# Minibinder design against a DUF3303 domain-containing protein

The target was a DUF3303 domain-containing protein from Streptomycetaceae. Its binding site spanned a helix, neighbouring strands and their connecting loops, and the starting design was a helical minibinder of 84 residues. All structures and effects described here are a structural model's predictions, unverified by experiment.

Target sequence: MRVLLTVQMDTEKANKAITGKTLAHTMKSVFERIKPEAAYFGTKDGMRTAYVVFELDEPSDIPTVAEPFFQDLGAKVTFMPVMNFDEVQAGLQKVGAS

Starting binder sequence: SNLSAREIAERFLEVGEEYGVPSLQDETVLENLAEAVEVIEEEPSDLSSRIGVHLIAMILFFIGVSEEEMELFNEVMERVKEEV

The predicted pose of the binder on its target:
Amino acid sequence: MRVLLTVQMDTEKANKAITGKTLAHTMKSVFERIKPEAAYFGTKDGMRTAYVVFELDEPSDIPTVAEPFFQDLGAKVTFMPVMNFDEVQAGLQKVGAS
Amino acid sequence: SNLSAREIAERFLEVGEEYGVPSLQDETVLENLAEAVEVIEEEPSDLSSRIGVHLIAMILFFIGVSEEEMELFNEVMERVKEEV
């Protein structure tokens, strides 16, 4: 299932214990698992936000992605099912439109 | 062609300077990025260069790219991604 992962830095820029080494270890491990098809960066609610699209195989994989962000980076994450254009069309065909 | 994580990081810094992204010229950001690259390259990886671009971009996002730089930073990432 294609999902949008939203990664939002907690408002605490003061957490300067985050280092390049910690980030690299955490991010490499996550990205080897999820192999994102897309990433974009912006702001939401006045905070820096990353938007990452990947294929989620099973709900039980969520902690393997989310816990590194919670524990190592103090980030807030959300997972939302999304569709590309072809998937929208396939869904509409199931409804009986053509 | 395939680029290493070090080569990708170097391209981010070069394109970031070209596009005028102040955080990508910041000495602290450069030091943290160099440390990150060393860790990434310590172990073999099956990551493609395109996934590698997203990885380096995410690291830079956490290290110190500011809110007002986000639009230019996405353009830098897309430019680097076109090169891999």

The target's helix ran through Gly20, Met27 and Phe31, while its strands supplied Val7, Met9, Glu37 to Thr43, and Arg48 to Ala50. The binder met this surface with helices 2, 3 and 4. Every mutation was in the binder, and each variant was made from and compared with the best design so far.

## Glu35→Asp/Val65→Phe/Asn74→His

Glu35→Asp/Val65→Phe/Asn74→His was predicted to bind far more weakly than the starting design. Asp35 settled against target Lys21, and His74 kept the hydrogen bond to the backbone of target Phe41 but lost target Tyr40. Binder positions 61 and 65 both lost their backbone hydrogen bonds to target Arg48, suggesting that the loop after helix 3 had been disturbed.

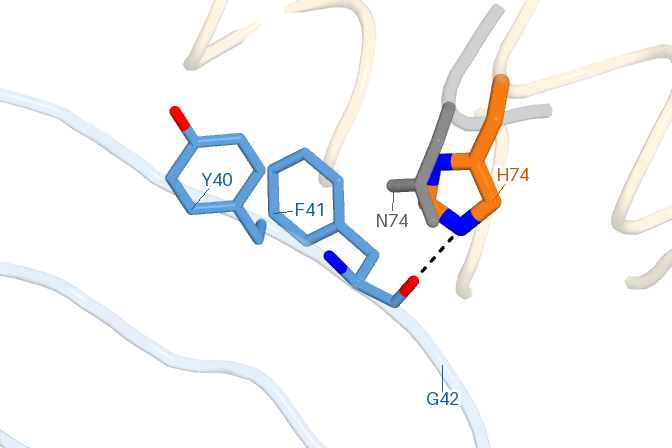
Asn74→His beside target Tyr40, Phe41 and Gly42, with the old side chain gray, the new one orange and target residues blue. Throughout, dashed lines are the polar contacts of just the one model drawn; the text goes by what most predictions agree on, which may be fewer bonds.

## Met58→Phe

Met58→Phe made a better predicted binder than the starting design. In helix 3, methionine had touched target Met27, Phe31 and Ala50. Phenylalanine kept these and also reached target Val7, Met9 and Phe41. The broad ring probably filled the hydrophobic pocket between the target's helix and strands more completely. The mutation was carried forward.

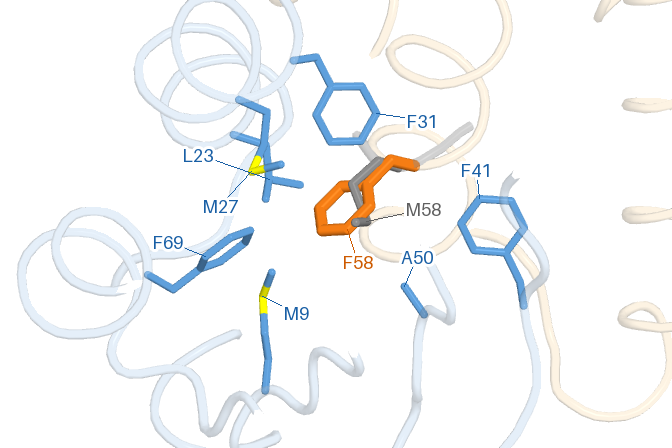
Met58→Phe among target Met9, Leu23, Met27, Phe31, Phe41, Ala50 and Phe69.

## Val29→Ser/Glu31→Lys/His54→Phe

Predicted affinity following Val29→Ser/Glu31→Lys/His54→Phe was higher. Binder positions 29 and 31 had no lasting target contact before or after. Phe54, in helix 3, retained histidine's contacts with target Phe31, Ala38 and Ala39 and added Pro36 and Glu37, while binder Arg50 gained a hydrogen bond to that glutamate's backbone. A less polar ring plausibly suited this patch, although its effect was not isolated. All three mutations were kept.

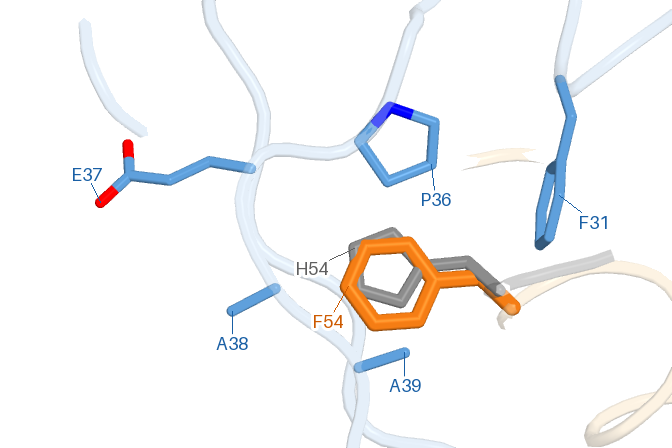
His54→Phe against target Phe31 and Pro36 to Ala39.

## Asn74→Asp

The model estimated that Asn74→Asp diminished binding. In helix 4, asparagine had rested against target Tyr40 and Phe41 and hydrogen-bonded to the latter's backbone. Aspartate only grazed target Phe41. It is nearly the same shape but charged and without a side-chain hydrogen bond donor, which probably made it a poor partner for this strand.

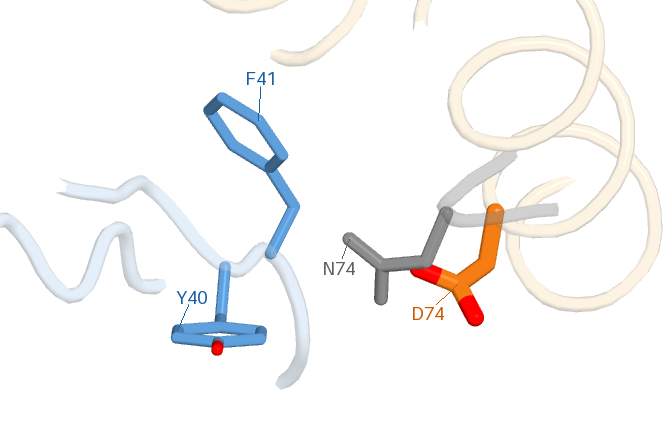
Asn74→Asp beside target Tyr40 and Phe41.

## Phe54→Ile/Ala57→Val

Upon Phe54→Ile/Ala57→Val, the complex was predicted to form far less readily. The model could not place the binder reliably, so the new contacts were unknown. Isoleucine may have covered less of the surface around target Phe31, and valine may have crowded target Phe41, where alanine had fitted.

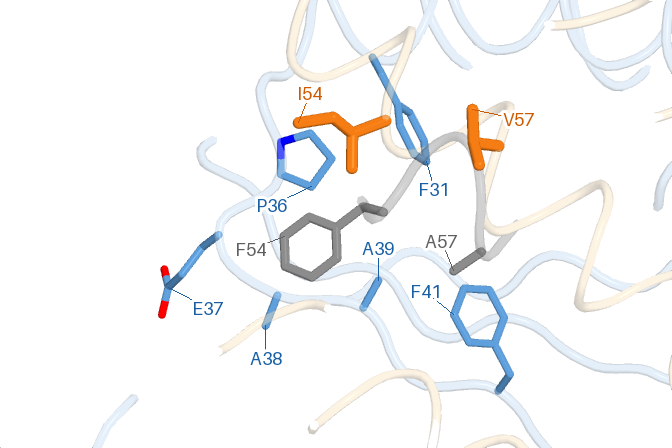
Phe54→Ile/Ala57→Val laid onto the earlier design's pose, with target Phe31, Pro36 to Ala39, and Phe41.

## Asn32→Gln/Val39→Tyr

Asn32→Gln/Val39→Tyr left the binder's predicted hold much looser. Gln32 hydrogen-bonded to the backbone of target Ile18 instead of Gly20. Tyr39 met target Lys28 rather than Lys21, Ala24 and His25, and binder Ile40 lost its backbone bond to that same Lys28. The larger side chains seemed to shift helix 2 out of its seat.

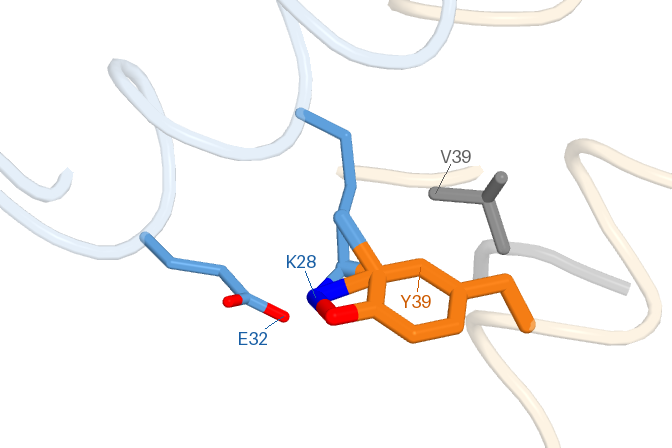
Val39→Tyr near target Lys28 and Glu32, with the old binder laid onto the new pose.

## Ala36→Phe/Phe54→Val

Ala36→Phe/Phe54→Val was expected to bind much more weakly than the best design so far. No dependable complex emerged. Binder Ala36 had sat against target Gly20, probably with little room for a ring, while valine at 54 was unlikely to span target Phe31 and the adjacent strand.

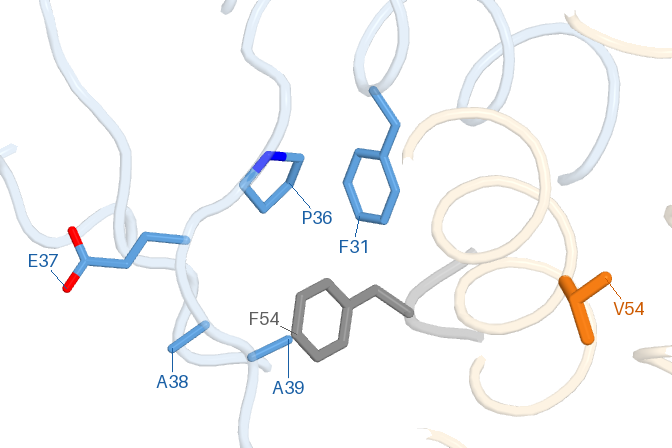
Phe54→Val laid onto the earlier design's pose, with target Phe31 and Pro36 to Ala39.

## Ser45→Asp/Val65→Leu/Asn74→Tyr

Relative to the best design so far, Ser45→Asp/Val65→Leu/Asn74→Tyr made a far poorer predicted binder. Its placement was uncertain. The original residues had hydrogen-bonded to target Glu32, Arg48 and Phe41, respectively, with valine using its backbone. Asp45 may have repelled the target's glutamate, and Tyr74 may have been too bulky beside the strand.

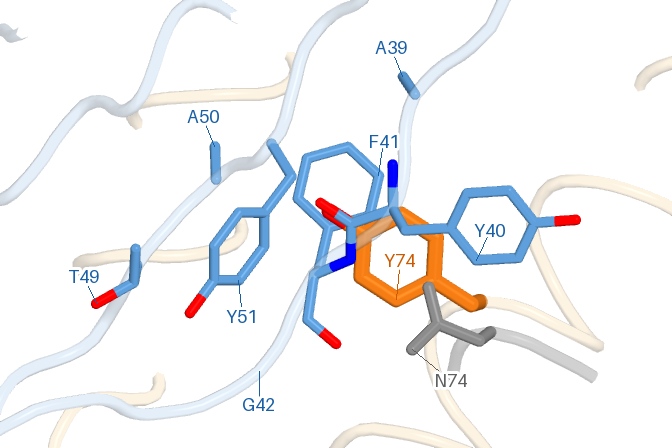
Asn74→Tyr laid onto the earlier design's pose, with target Ala39 to Gly42 and Thr49 to Tyr51.

## Val39→Gln/Glu43→Arg/Pro44→Val

Computed affinity after Val39→Gln/Glu43→Arg/Pro44→Val was far lower. The binder found no reliable position. Possible causes included losing valine's compact fit against target Ala24, placing a positive charge where Glu43's backbone had bonded to target Lys28, and loosening the binder's loop by removing proline.

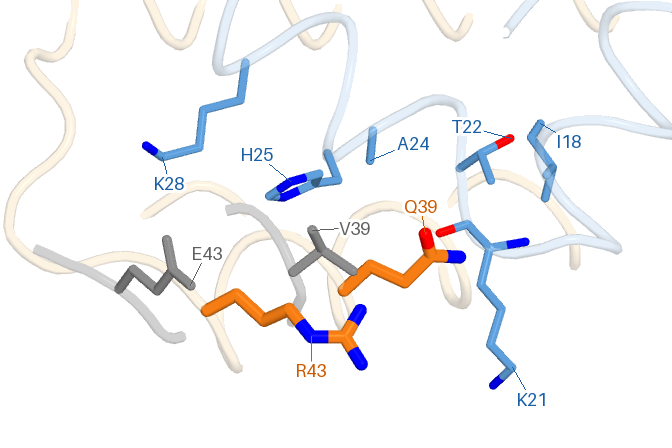
Val39→Gln/Glu43→Arg near target Ile18, Lys21, Thr22, Ala24, His25 and Lys28.

## Phe54→Glu/Leu55→Ile

By the model's estimate, Phe54→Glu/Leu55→Ile sharply reduced binding. Glu54 gained a hydrogen bond to the backbone of target Ala39 but gave up target Pro36, Glu37 and Ala38. Ile55 lost target Lys28, and binder Phe58 lost target Phe31. The new bond apparently could not offset poorer packing and a charge in a largely nonpolar patch.

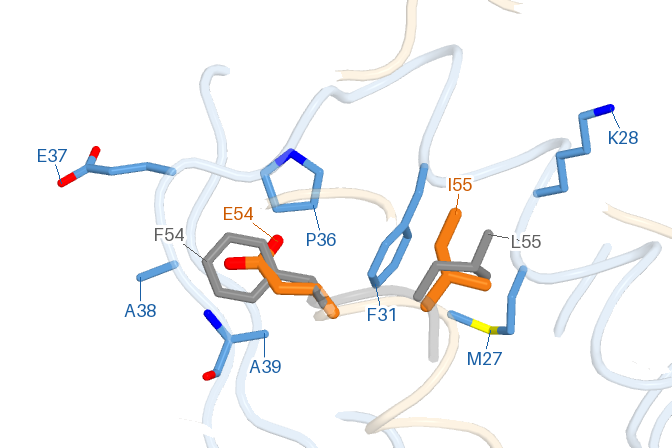
Phe54→Glu/Leu55→Ile with target Met27, Lys28, Phe31 and Pro36 to Ala39.

## Phe58→Leu/Phe62→Asp/Met70→Ile

With Phe58→Leu/Phe62→Asp/Met70→Ile, the modelled complex formed much less readily. Its geometry could not be trusted. Both binder rings had contacted target Met9 and Ala50, so shrinking one and replacing the other with a charge probably undermined the hydrophobic centre. The effect of replacing binder Met70, which had touched target Arg48, could not be separated.

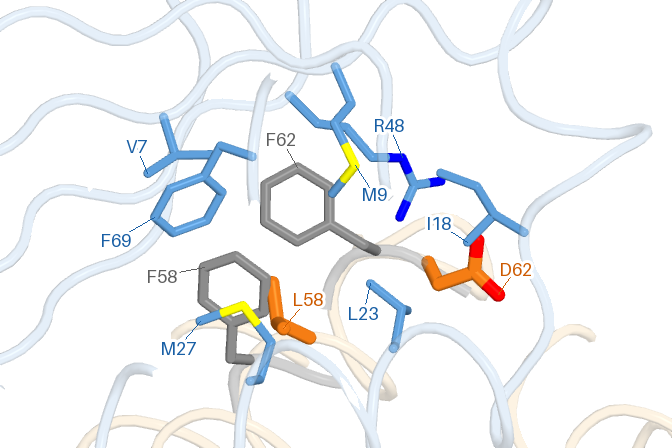
Phe58→Leu/Phe62→Asp laid onto the earlier design's pose, with target Val7, Met9, Ile18, Leu23, Met27, Arg48 and Phe69.

## Asn32→Ala/Ile59→Thr/Glu67→Pro

Asn32→Ala/Ile59→Thr/Glu67→Pro greatly loosened the predicted grip. The model settled on no convincing arrangement. Alanine could not reproduce asparagine's hydrogen bond to target Gly20, and threonine offered less nonpolar surface to target Leu23 and Ala24. Binder Glu67 had only brushed target Arg48, but proline could have distorted helix 4.

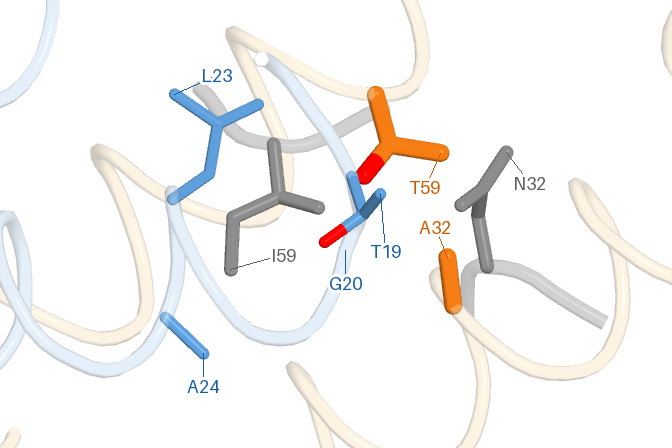
Asn32→Ala/Ile59→Thr laid onto the earlier design's pose, with target Thr19, Gly20, Leu23 and Ala24.

## Ile51→Thr/Met70→Ile

Ile51→Thr/Met70→Ile was predicted to bind more strongly than the best design so far. Thr51, in helix 3, kept target Phe31 but released Lys35 and Pro36. Ile70, in helix 4, moved from target Arg48 to Phe41 and Gly42, and binder Asn32 and Glu67 gained target Thr19 and Thr43, respectively. Closer seating of helix 4 on the strand might explain the gain, though neither mutation was tested alone. Both were carried forward.

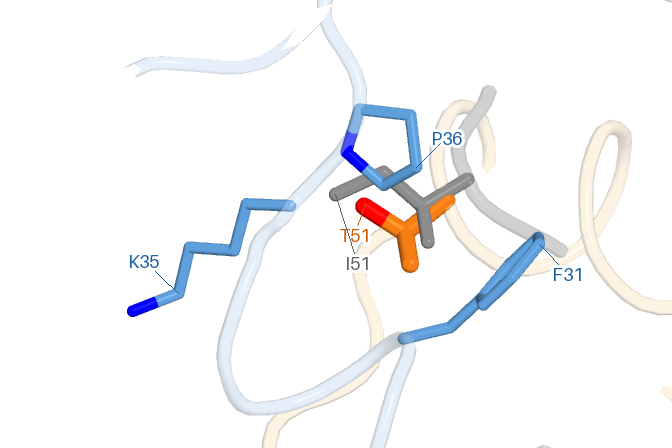
Ile51→Thr beside target Phe31, Lys35 and Pro36.

## Ser45→Gly/Phe73→His/Asn74→Pro

Ser45→Gly/Phe73→His/Asn74→Pro gave a much poorer binder in the model. Gly45 remained marginal to the interface, like serine. Binder positions 73 and 74 both lost target Phe41, including the hydrogen bond to its backbone. Proline cannot donate such a bond and may also have bent helix 4. Farther away, binder Asn32 lost target Thr19 and Gly20.

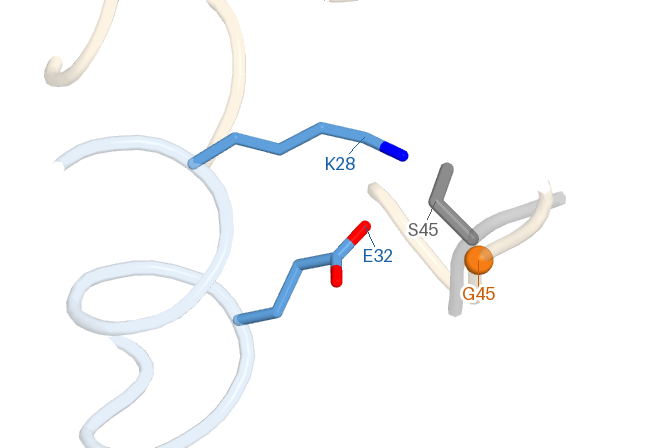
Ser45→Gly near target Lys28 and Glu32.

## Ala36→Tyr/Ile40→Gln

Predicted affinity fell following Ala36→Tyr/Ile40→Gln. Tyr36 lay against target Ala24 instead of Gly20, while Gln40 lost that alanine and hydrogen-bonded to target Lys28 through its side chain. Binder Glu38 gained a salt bridge to target Lys21, but binder Asn32 lost its contacts. As with phenylalanine, a ring at 36 may have prevented helix 2 from approaching closely.

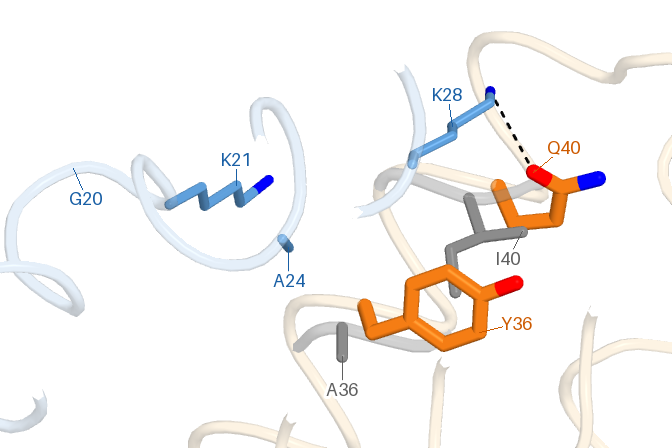
Ala36→Tyr/Ile40→Gln with target Gly20, Lys21, Ala24 and Lys28.

## Phe61→Glu

The model estimated that Phe61→Glu greatly diminished binding. At the end of helix 3, glutamate still touched target Phe41 and Arg48 but lost Thr49, and binder Asn32 again came away. No salt bridge to the arginine appeared, suggesting that this position needed a broad nonpolar face more than a complementary charge.

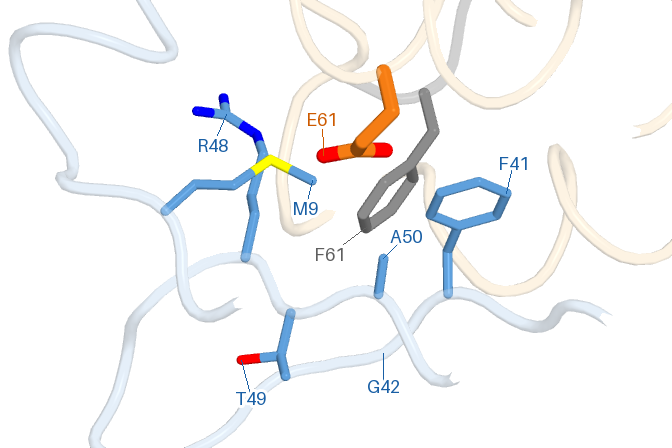
Phe61→Glu among target Met9, Phe41, Gly42 and Arg48 to Ala50.

## Ile59→Thr/Phe61→Tyr

Upon Ile59→Thr/Phe61→Tyr, the complex was expected to form less readily. Tyr61 lost target Thr49 but added hydrogen bonds to the backbone of target Gly42 and, through its own backbone, to target Arg48. Thr59 lost target Ala24 and scarcely reached Leu23, while binder Asn32 shifted to target Ile18. Weaker packing on the target's helix may have outweighed the new bonds.

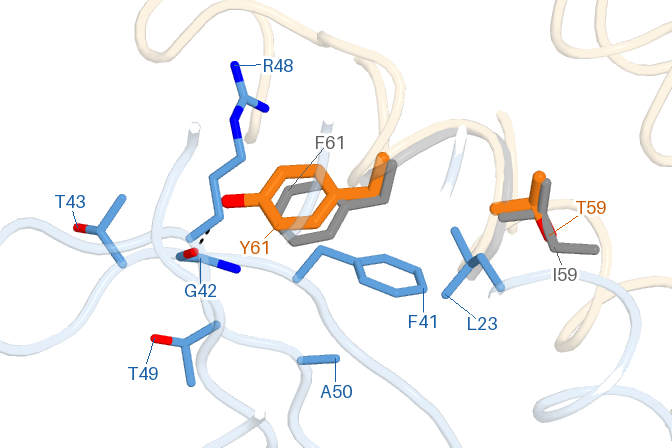
Ile59→Thr/Phe61→Tyr with target Leu23, Phe41 to Thr43, and Arg48 to Ala50.

## Pro44→Tyr

Pro44→Tyr left the predicted hold about as it was. This loop residue now leaned on target Lys28, which proline had only skimmed, and binder Glu43 gained a hydrogen bond to target His25. Binder Ile40, however, lost target Ala24 and Lys28. The gains and losses apparently cancelled, and proline was retained.

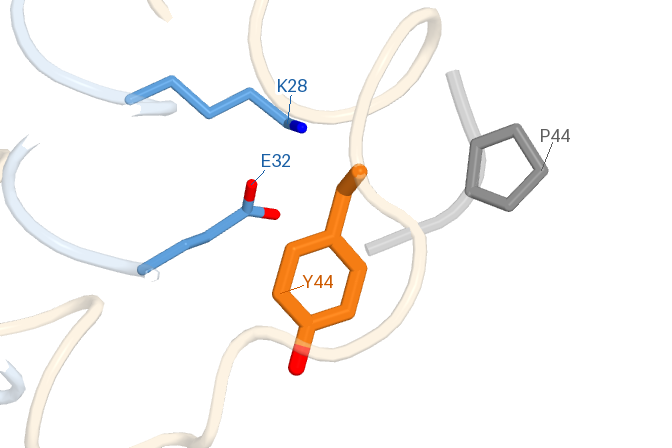
Pro44→Tyr near target Lys28 and Glu32.

## Ile59→Tyr/Asn74→His/Glu78→Met

Ile59→Tyr/Asn74→His/Glu78→Met was predicted to bind far more weakly than the best design so far. Tyr59 kept target Leu23 and Ala24, but His74 lost target Phe41, and Met78 lost glutamate's faint contact with target Ala39 and Tyr40. Binder Asn32 also detached from target Thr19 and Gly20. Helix 4 seemed less well anchored, though no single mutation could be blamed.

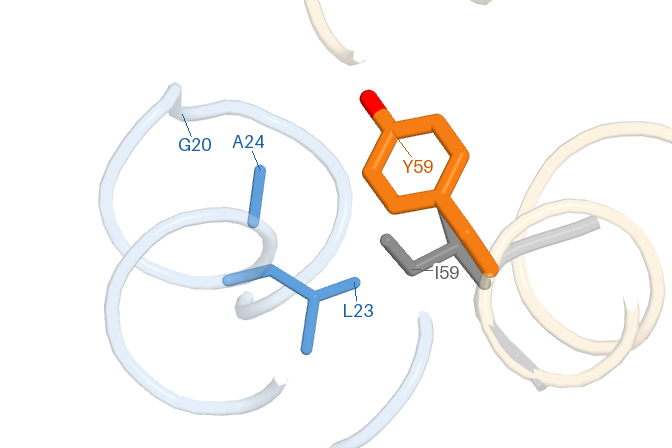
Ile59→Tyr beside target Gly20, Leu23 and Ala24.

## The final design

The best design overall carried Val29→Ser/Glu31→Lys/Ile51→Thr/His54→Phe/Met58→Phe/Met70→Ile. It was predicted to bind far better than the starting design, with a confidently modelled interface.

Final binder sequence: SNLSAREIAERFLEVGEEYGVPSLQDETSLKNLAEAVEVIEEEPSDLSSRTGVFLIAFILFFIGVSEEEIELFNEVMERVKEEV

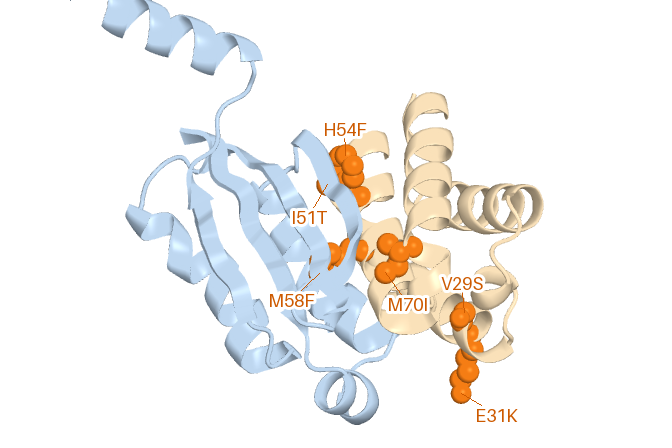
The final complex, with the target pale blue, the binder pale orange and side chains that differ from the start shown as orange spheres.

## What this target wants from a binder

The predictions favored an aromatic face on binder helix 3: Phe54 across target Phe31 and the adjacent strand, Phe58 in the central pocket, and Phe61 and Phe62 near target Arg48. Single mutations supported Phe58 and Phe61, while the evidence for the other two came from combinations. Nonpolar Leu55 and Ile59 completed this face, with Thr51 accepted at its edge.

On helix 4, the model preferred Ile70 and Phe73 against target Phe41, and neutral Asn74 bonding to its backbone. Every variant replacing that asparagine fared worse. On helix 2, it favored Asn32 bonding to target Gly20, a small Ala36, and aliphatic Val39 and Ile40 against the target's helix.

The predictions argued against acidic or smaller side chains in the aromatic face, bulky rings at binder positions 36 and 39, and proline in helix 4. New hydrogen bonds or salt bridges did not rescue predicted binding in variants that gave up existing packing.